# Designing an antibody against an HNH domain-containing protein

Target, an HNH domain-containing protein: MHKCSRCGEEDPCKFYGHKKTICGKCHNEYTMNLGRQKRQYAVDKLGGKCINCGFDKWIVSLDIHHLDPKIKDSKFAQMRGWSLQRIDNEIKNCVLLCRNCHAAVHAGLLELP

Starting antibody Fv: VH: EVKLDETGGGLVQPGRPMKLSCVASGFDVDEYIVNWVRQSPEKGLEWVAQIEGASDDPETYYSDSVKGRFTISRDDSKSSVYLQMNNLRVEDMGIYYCTGEEYYEDYWGQGTSVTVSS VL: DVVMTQTPLSLPVSLGDQASISCRSSQSFSEKYPEFGPRWYLQKPGQSPKVLIYKTSERASGVPDRFSGSGSGTDFTLKISRVEAEDLGVYFCSQELVSPPTFGGGTKLEIK

Folding the sequences together gives this model.
Amino acid sequence: MHKCSRCGEEDPCKFYGHKKTICGKCHNEYTMNLGRQKRQYAVDKLGGKCINCGFDKWIVSLDIHHLDPKIKDSKFAQMRGWSLQRIDNEIKNCVLLCRNCHAAVHAGLLELP
Amino acid sequence: EVKLDETGGGLVQPGRPMKLSCVASGFDVDEYIVNWVRQSPEKGLEWVAQIEGASDDPETYYSDSVKGRFTISRDDSKSSVYLQMNNLRVEDMGIYYCTGEEYYEDYWGQGTSVTVSS
Amino acid sequence: DVVMTQTPLSLPVSLGDQASISCRSSQSFSEKYPEFGPRWYLQKPGQSPKVLIYKTSERASGVPDRFSGSGSGTDFTLKISRVEAEDLGVYFCSQELVSPPTFGGGTKLEIK
Repeated sequence: MHKCSRCGEEDPCKFYGHKKTICGKCHNEYTMNLGRQKRQYAVDKLGGKCINCGFDKWIVSLDIHHLDPKIKDSKFAQMRGWSLQRIDNEIKNCVLLCRNCHAAVHAGLLELP
Repeated sequence: EVKLDETGGGLVQPGRPMKLSCVASGFDVDEYIVNWVRQSPEKGLEWVAQIEGASDDPETYYSDSVKGRFTISRDDSKSSVYLQMNNLRVEDMGIYYCTGEEYYEDYWGQGTSVTVSS
Repeated sequence: DVVMTQTPLSLPVSLGDQASISCRSSQSFSEKYPEFGPRWYLQKPGQSPKVLIYKTSERASGVPDRFSGSGSGTDFTLKISRVEAEDLGVYFCSQELVSPPTFGGGTKLEIK
């Protein structure tokens, strides 16, 4: 019998696959929130601010920049599905840059310190 | 209903191998993180190994005490996760649980006992 | 590794008593990632551990409201407002924020 433990939804059509204890809406909210927390975790582990200019006001404006793109995990865009251990290993090759500094680095206008 | 069922334990001599199996039902082993955790009177609950829920080339992780000797793997077509244990030592003795996480629930199997004795 | 230190190791009670179990972490937990806050488990005799509390204070499905979790930083507490016979067993706290995942040494809740 389907019943969402978060919101009480019971319509089987509102559940993904064989899931019976969390509906699609609550599942999506959980995964989005988890993704935000994993990103906050990664940003904090990398020092919480742009290494070039020190910007730290909004996490949304900080990019995780890979120092060696050859060892970048090809699934990095899907990091919200990763374990914290996988994130820890990947960010060893990363620094934080604000969006302005990140764009400048990619354009060849800024060399990292 | 989620069920995890461990098998493969028993008595083994030091230095010999053993393979544990964990069969999952109601739970997709390729969507969720699966761990092996062992329990002994001396060390309590101790994480052993983890396999991620990526559908291809999943990352695996090991405690330092088993690294190089144990291998976690899975067979999605059988809904199963395995722990290959090579060169077993007396300190590897205990009850081995496979565990899975789905949202606000952790699922643990009933455990399978591993005894390492000559 | 993050050490999770539980006290007491043994907690004798009478049925109906309040019970309080402490777990102290060797590293601080940030409230920025509450989904990775400590968990609490009960292992009844002859059974595997079962989760009671996620993320410091969220009860798992089917867990009675006499169980409550609280805490922040390094100090976390599990409370049982009125102990029933089905609550007896060994309680564990755990963390998975910092790899590897680690568990407390356990607290045995038992009848006086």

The site spans a largely helical stretch from Cys26 to Asp44, a second patch from Ser83 to Arg86, and loop residues including Arg6, Lys19 and Ile22. Antibody residues are marked VH or VL and numbered sequentially along each chain; unmarked residues belong to the target. All structures and outcomes here come from computer prediction, not from experiment.

## CDR-H3 and the surrounding loops

Design 1 combines VH Glu52Asp, VH Tyr103Arg, VH Tyr104Arg and VL Leu97Ile. In that order, the old residues contact Ser83 and Arg86; Ile22, His27 and Tyr30; Arg6 and Tyr30; and Tyr41. It is predicted to bind worse than the start. Its placement is too uncertain to assign contacts, though arginines may be unwelcome near Arg6 and Lys19.

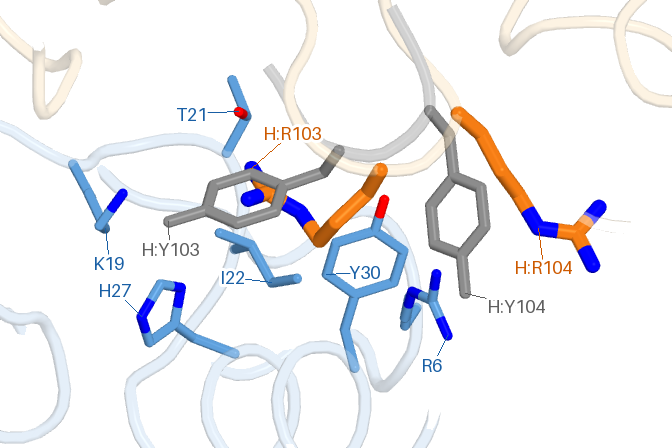
VH Tyr103Arg and VH Tyr104Arg with Arg6, Lys19, Ile22, His27 and Tyr30, showing old side chains in gray, new ones in orange and target residues in blue. Each close-up shows one of several predicted models, with close polar atoms joined by dashes; the text goes by what most predictions agree on, which may be fewer bonds.

Design 2, also made from the start, has VH Tyr32Asn, VH Tyr103Pro, VL Glu35Asn and VL Glu96Asn. VH Tyr32 hydrogen-bonds to Lys19, VH Tyr103 lies against Ile22, His27 and Tyr30, VL Glu35 reaches Tyr30, Asn33, Leu34 and Gln37, and VL Glu96 grazes Leu84. Predicted binding is greatly improved, making this the best design so far. VH Asn32 lets go of Lys19, the proline keeps His27 and Tyr30, and VH Tyr104 gains Ile22. VL Asn35 adds a hydrogen bond to Gln37, a natural pairing of amides that may contribute.

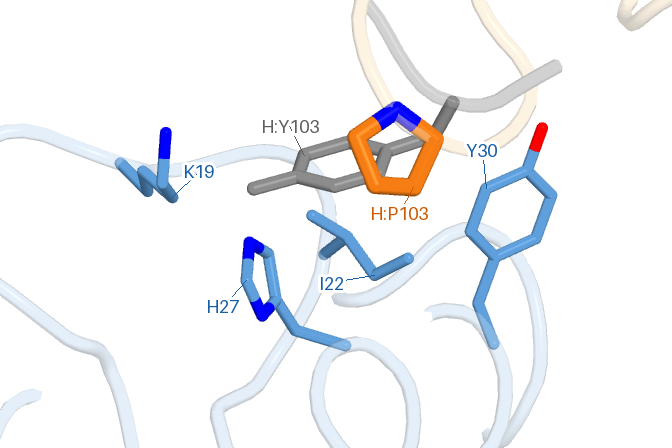
VH Tyr103Pro with Lys19, Ile22, His27 and Tyr30.

Design 3 introduces VH Pro103Asp, VH Glu105His and VL Asn96Asp. The proline rests on His27 and Tyr30, while VH Glu105 skims Ser5 and Thr21 and VL Asn96 skims Leu84. Predicted binding is essentially unchanged, so design 2 stays. VH Asp103 reaches Ile22 and hydrogen-bonds to His27 and Tyr30, but these additions bring no net gain.

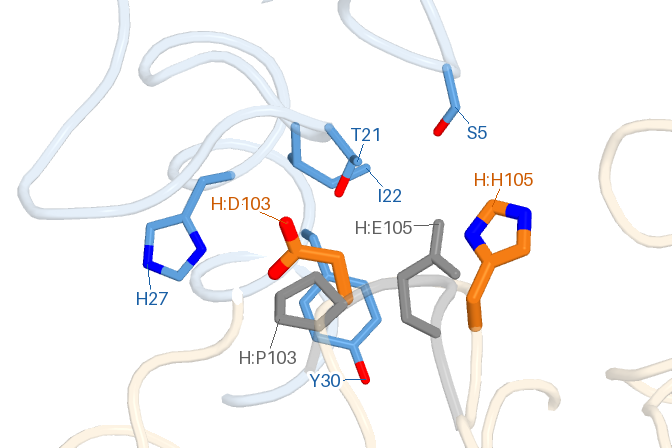
VH Pro103Asp and VH Glu105His with Ser5, Thr21, Ile22, His27 and Tyr30.

Design 4 joins VH Pro103Asp, again at His27 and Tyr30, to VL Asn35Glu, VL Asn96Glu and VL Ser99Thr. VL Asn35 hydrogen-bonds to Gln37 and VL Ser99 to Gln85, while VL Asn96 is peripheral. This design is predicted to bind much worse. VH Asp103 forms a salt bridge with Lys19, but both glutamines lose those hydrogen bonds, and VL Lys32 leaves Asp44. Since design 3 tolerates the aspartate, the VL replacements are the likelier cause.

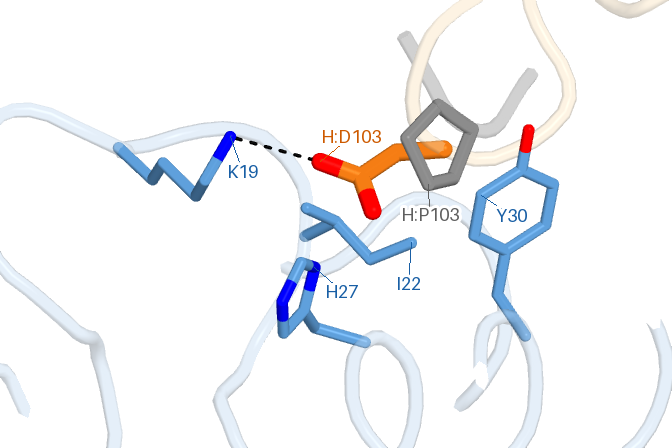
VH Pro103Asp with Lys19, Ile22, His27 and Tyr30.

## CDR-L1 and the first two VH loops

Design 5 makes VH Gly26Leu, VH Asp28Thr, VH Glu52Ser and VL Phe36Trp. The first two old residues brush His18, VH Glu52 hydrogen-bonds to Ser83, and VL Phe36 nestles among Leu34, Lys38 and Leu84. Predicted binding stays about level, and design 2 is kept. Tryptophan holds the same partners, so this patch appears to accept a larger ring. The new VH residues make no lasting contact, but VH Asp57 and VH Glu59 pair with Arg86, perhaps compensating.

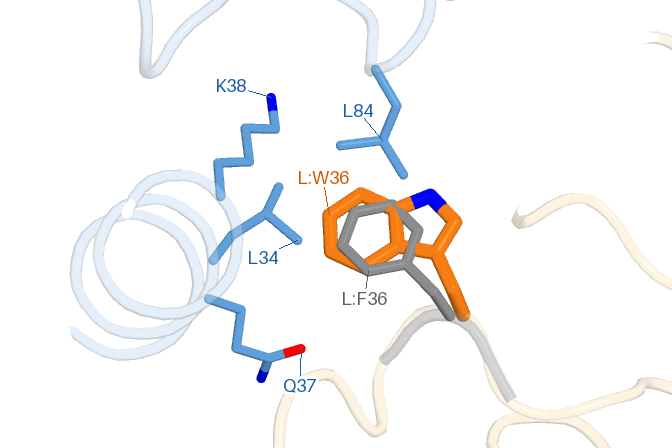
VL Phe36Trp with Leu34, Gln37, Lys38 and Leu84.

Design 6 pairs VH Ile33Ala with VL Lys32Arg. The isoleucine leans on Ser83; the lysine touches Gln40 and forms a salt bridge with Asp44. It is predicted to bind better and becomes the best design so far. Alanine gives up Ser83, arginine keeps both partners, and VH Tyr104 and VH Glu105 gain Cys26 and Ile22, respectively. Arginine's broad charged group may suit Asp44, or the smaller alanine may let CDR-H3 settle.

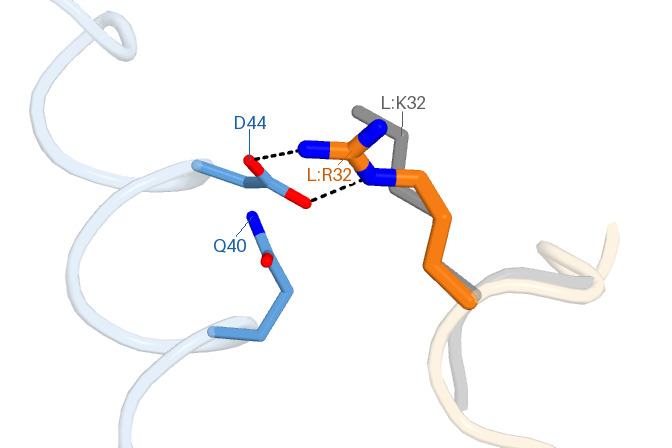
VL Lys32Arg with Gln40 and Asp44.

## CDR-H3 beside Ile22 and Tyr30

Design 7 carries VH Pro103Gln, VH Glu105Pro, VL Ser61Tyr and VL Asn96Arg. VH Pro103 sits against His27 and Tyr30, and VH Glu105 touches Ile22 and hydrogen-bonds to Thr21. The VL residues only graze Ser5 and Leu84. Predicted binding is reduced. VH Gln103 bonds to His27 and VL Tyr61 finds the region around Arg6, but VH Pro105 disengages and VH Tyr104 loses Ile22 and Cys26. The relocated proline may distort the loop.

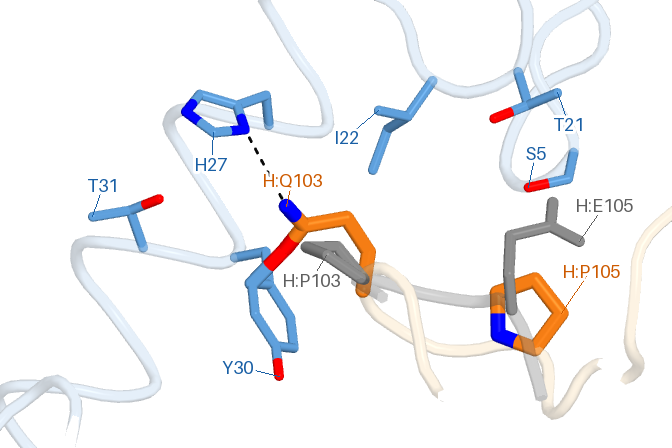
VH Pro103Gln and VH Glu105Pro with Ser5, Thr21, Ile22, His27 and Tyr30.

Design 8 tests VH Asp56Asn, at a marginal contact with Lys75, and VH Tyr104Lys, at a ring lying against Arg6, Ile22, Cys26 and Tyr30. Here predicted binding is sharply reduced. The antibody shifts, and the lysine merely brushes Ser5. A flexible, positive side chain is probably a poor substitute for a flat ring beside Arg6.

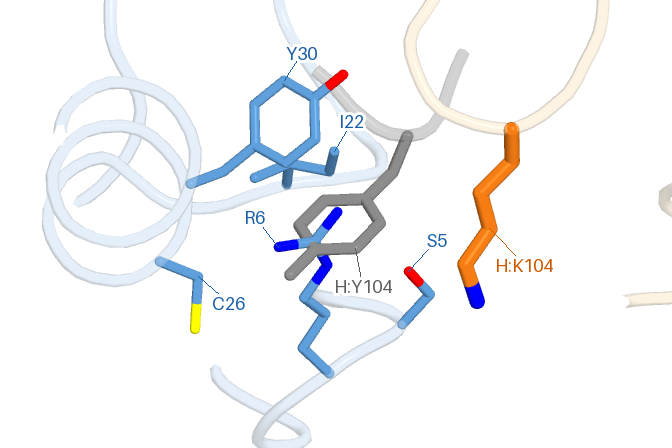
VH Tyr104Lys with Ser5, Arg6, Ile22, Cys26 and Tyr30.

## The Asp44 and Arg86 regions

Design 9 combines VH Glu59Tyr, VL Tyr33Gln, VL Pro34His and VL Asn96Glu. VH Glu59 touches Arg86 but lies near the like-charged Asp73. VL Tyr33 covers Gln40 and Tyr41 and hydrogen-bonds to Asp44, VL Pro34 meets Gln37, and VL Asn96 skims Leu84. The result is predicted to bind far worse. The antibody sits differently: VH Tyr59 still touches Arg86, but VL Gln33 and VL His34 have no steady partners. Losing both a ring and a rigid proline plausibly undoes CDR-L1's fit.

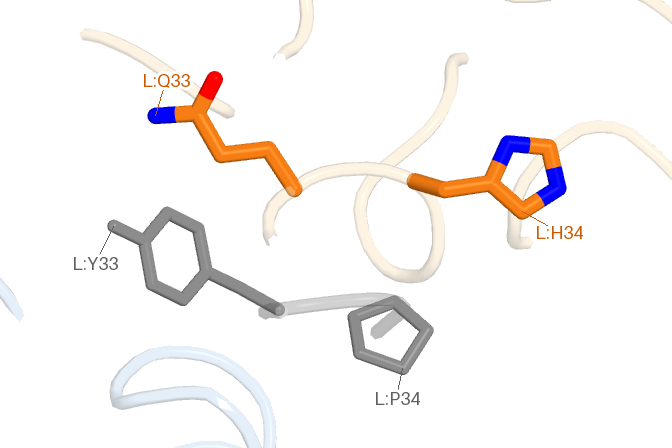
VL Tyr33Gln and VL Pro34His with the antibodies superimposed and no target residue near enough to draw.

Design 10 uses VH Glu52Thr and VH Asp56Asn, replacing a salt bridge to Arg86 and a faint contact with Lys75. Predicted binding hardly changes, and design 6 remains the best so far. Threonine makes no steady contact and asparagine grazes Gln78, but VH Glu59 takes over the salt bridge, suggesting that either glutamate can serve Arg86. Tolerance of VH Asp56Asn also points to VH Tyr104Lys as the problem in design 8.

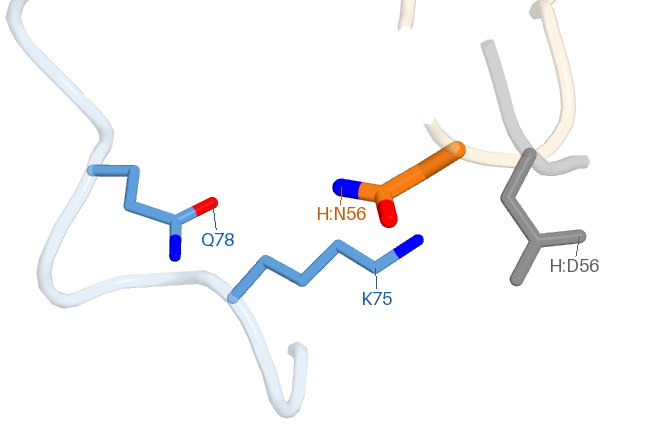
VH Asp56Asn with Lys75 and Gln78.

## CDR-H3 and CDR-L1 together

Design 11 brings together VH Glu101Asp, VH Pro103Asp and VL Gly37Leu. The glutamate skims Tyr30, the proline rests on His27 and Tyr30, and the glycine has no steady partner. Predicted binding is improved, and this is now the best design so far. VH Asp103 forms a salt bridge with Lys19, touches Ile22, and hydrogen-bonds to His27 and, through backbone, to Tyr30. VH Tyr104 adds a hydrogen bond to the Cys26 backbone. Because VH Asp103 gives no net gain in designs 3 and 4, the other replacements may help by shaping the loops, though neither holds the target.

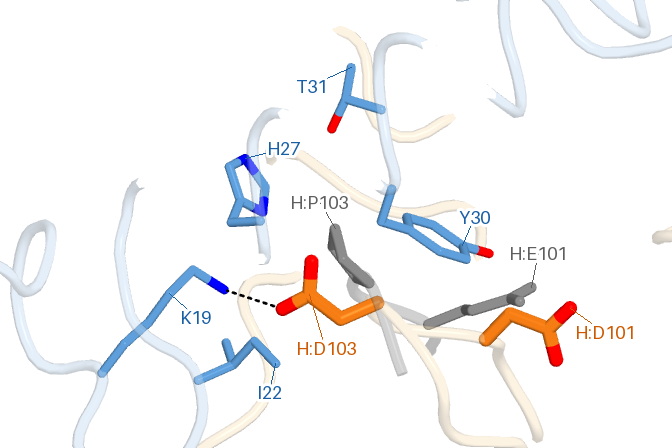
VH Pro103Asp and VH Glu101Asp with Lys19, Ile22, His27, Tyr30 and Thr31.

Design 12 makes VH Asp103Pro, VL Arg32Tyr and VL Phe36Tyr. The old residues supply the salt bridges to Lys19 and Asp44 and the ring among Leu34, Lys38 and Leu84. It is predicted to bind much worse. The antibody adopts another orientation, with the proline near Tyr41 and Leu84 and both tyrosines by Lys45. Proline serves well in designs 2 and 6, so the lost Asp44 pairing or a hydroxyl among the leucines is more suspect.

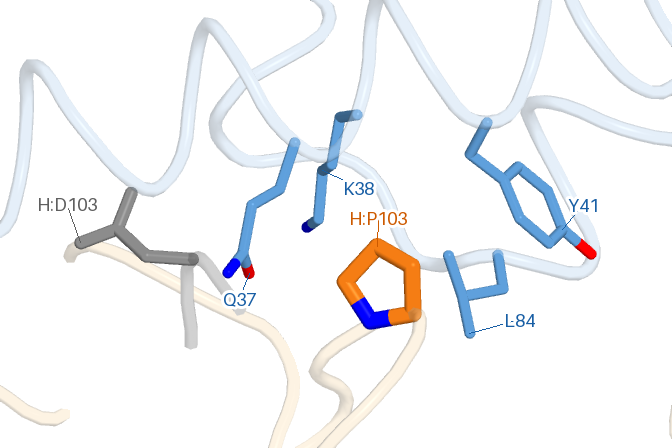
VH Asp103Pro with Gln37, Lys38, Tyr41 and Leu84, with the antibodies superimposed.

Design 13 has VH Asp103Glu, VH Tyr104Leu, VL Asn35Asp and VL Leu97Phe. The VH pair engages the surface from Arg6 to Tyr30, VL Asn35 contacts Leu34 and Gln37, and VL Leu97 touches Tyr41. Predicted binding is reduced. VH Glu103 keeps His27 but misses Lys19, VH Leu104 retains only Tyr30, and VL Asp35 loses Leu34. These losses probably outweigh VL Phe97's added contact with Leu84.

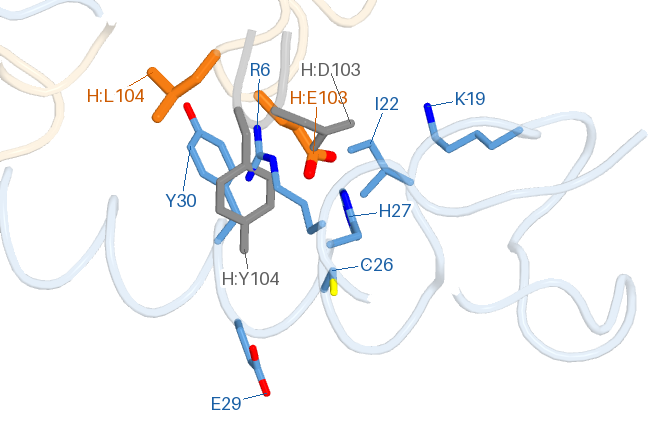
VH Asp103Glu and VH Tyr104Leu with Arg6, Lys19, Ile22, Cys26, His27 and Tyr30.

Design 14 applies VH Tyr104Phe and VL Tyr33Ile to tyrosines that hydrogen-bond to the Cys26 backbone and Asp44, respectively. This pair is predicted to bind worse. Phenylalanine keeps Arg6, Ile22 and Tyr30, and isoleucine lies along Gln37, Gln40 and Tyr41, but both hydrogen bonds vanish. One or both hydroxyls likely matter.

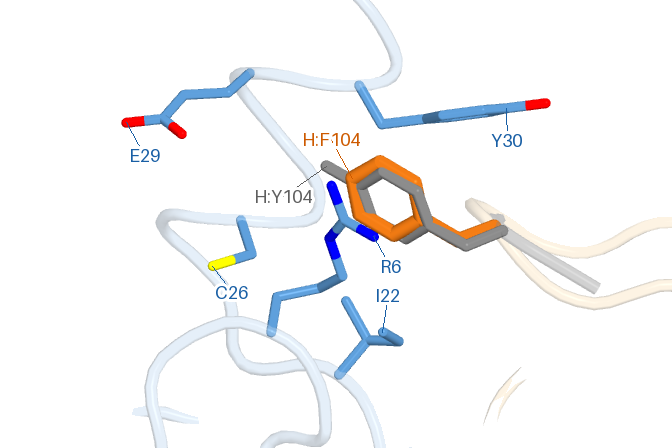
VH Tyr104Phe with Arg6, Ile22, Cys26, Glu29 and Tyr30.

## What the target asks of a binder

Design 11 is the best overall, predicted to bind far better than the start, with a confidently modelled interface. It carries Tyr32Asn, Ile33Ala, Glu101Asp and Tyr103Asp in VH, and Lys32Arg, Glu35Asn, Gly37Leu and Glu96Asn in VL.

Its sequence: VH: EVKLDETGGGLVQPGRPMKLSCVASGFDVDENAVNWVRQSPEKGLEWVAQIEGASDDPETYYSDSVKGRFTISRDDSKSSVYLQMNNLRVEDMGIYYCTGDEDYEDYWGQGTSVTVSS VL: DVVMTQTPLSLPVSLGDQASISCRSSQSFSERYPNFLPRWYLQKPGQSPKVLIYKTSERASGVPDRFSGSGSGTDFTLKISRVEAEDLGVYFCSQNLVSPPTFGGGTKLEIK

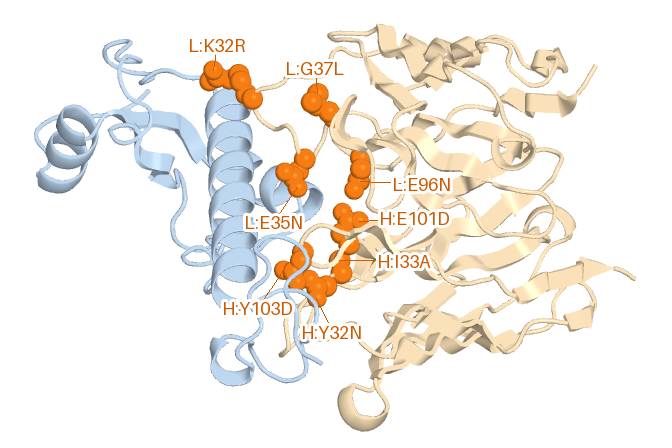
The final complex, with the target pale blue, the antibody pale orange and side chains that differ from the start as orange spheres.

The predictions favor two main gripping regions, although no replacement is tested alone. In CDR-H3, they favor tyrosine at VH 104, against Arg6, Ile22, Cys26 and Tyr30, beside a compact residue at VH 103, preferably an aspartate reaching Lys19 and His27. In CDR-L1, they favor a positive residue at VL 32 and tyrosine at VL 33 for Asp44, proline at VL 34 and asparagine at VL 35 for Gln37, and phenylalanine or tryptophan at VL 36 for Leu34 and Leu84.

Arg86 appears content with a glutamate at either VH 52 or VH 59, and serine at VL 99 supplies a hydrogen bond to Gln85. The predictions argue against positive side chains at VH 103 and VH 104, against replacing VH Tyr104 or VL Tyr33, and, more tentatively, against acidic residues at VL 35 and glutamate at VL 96.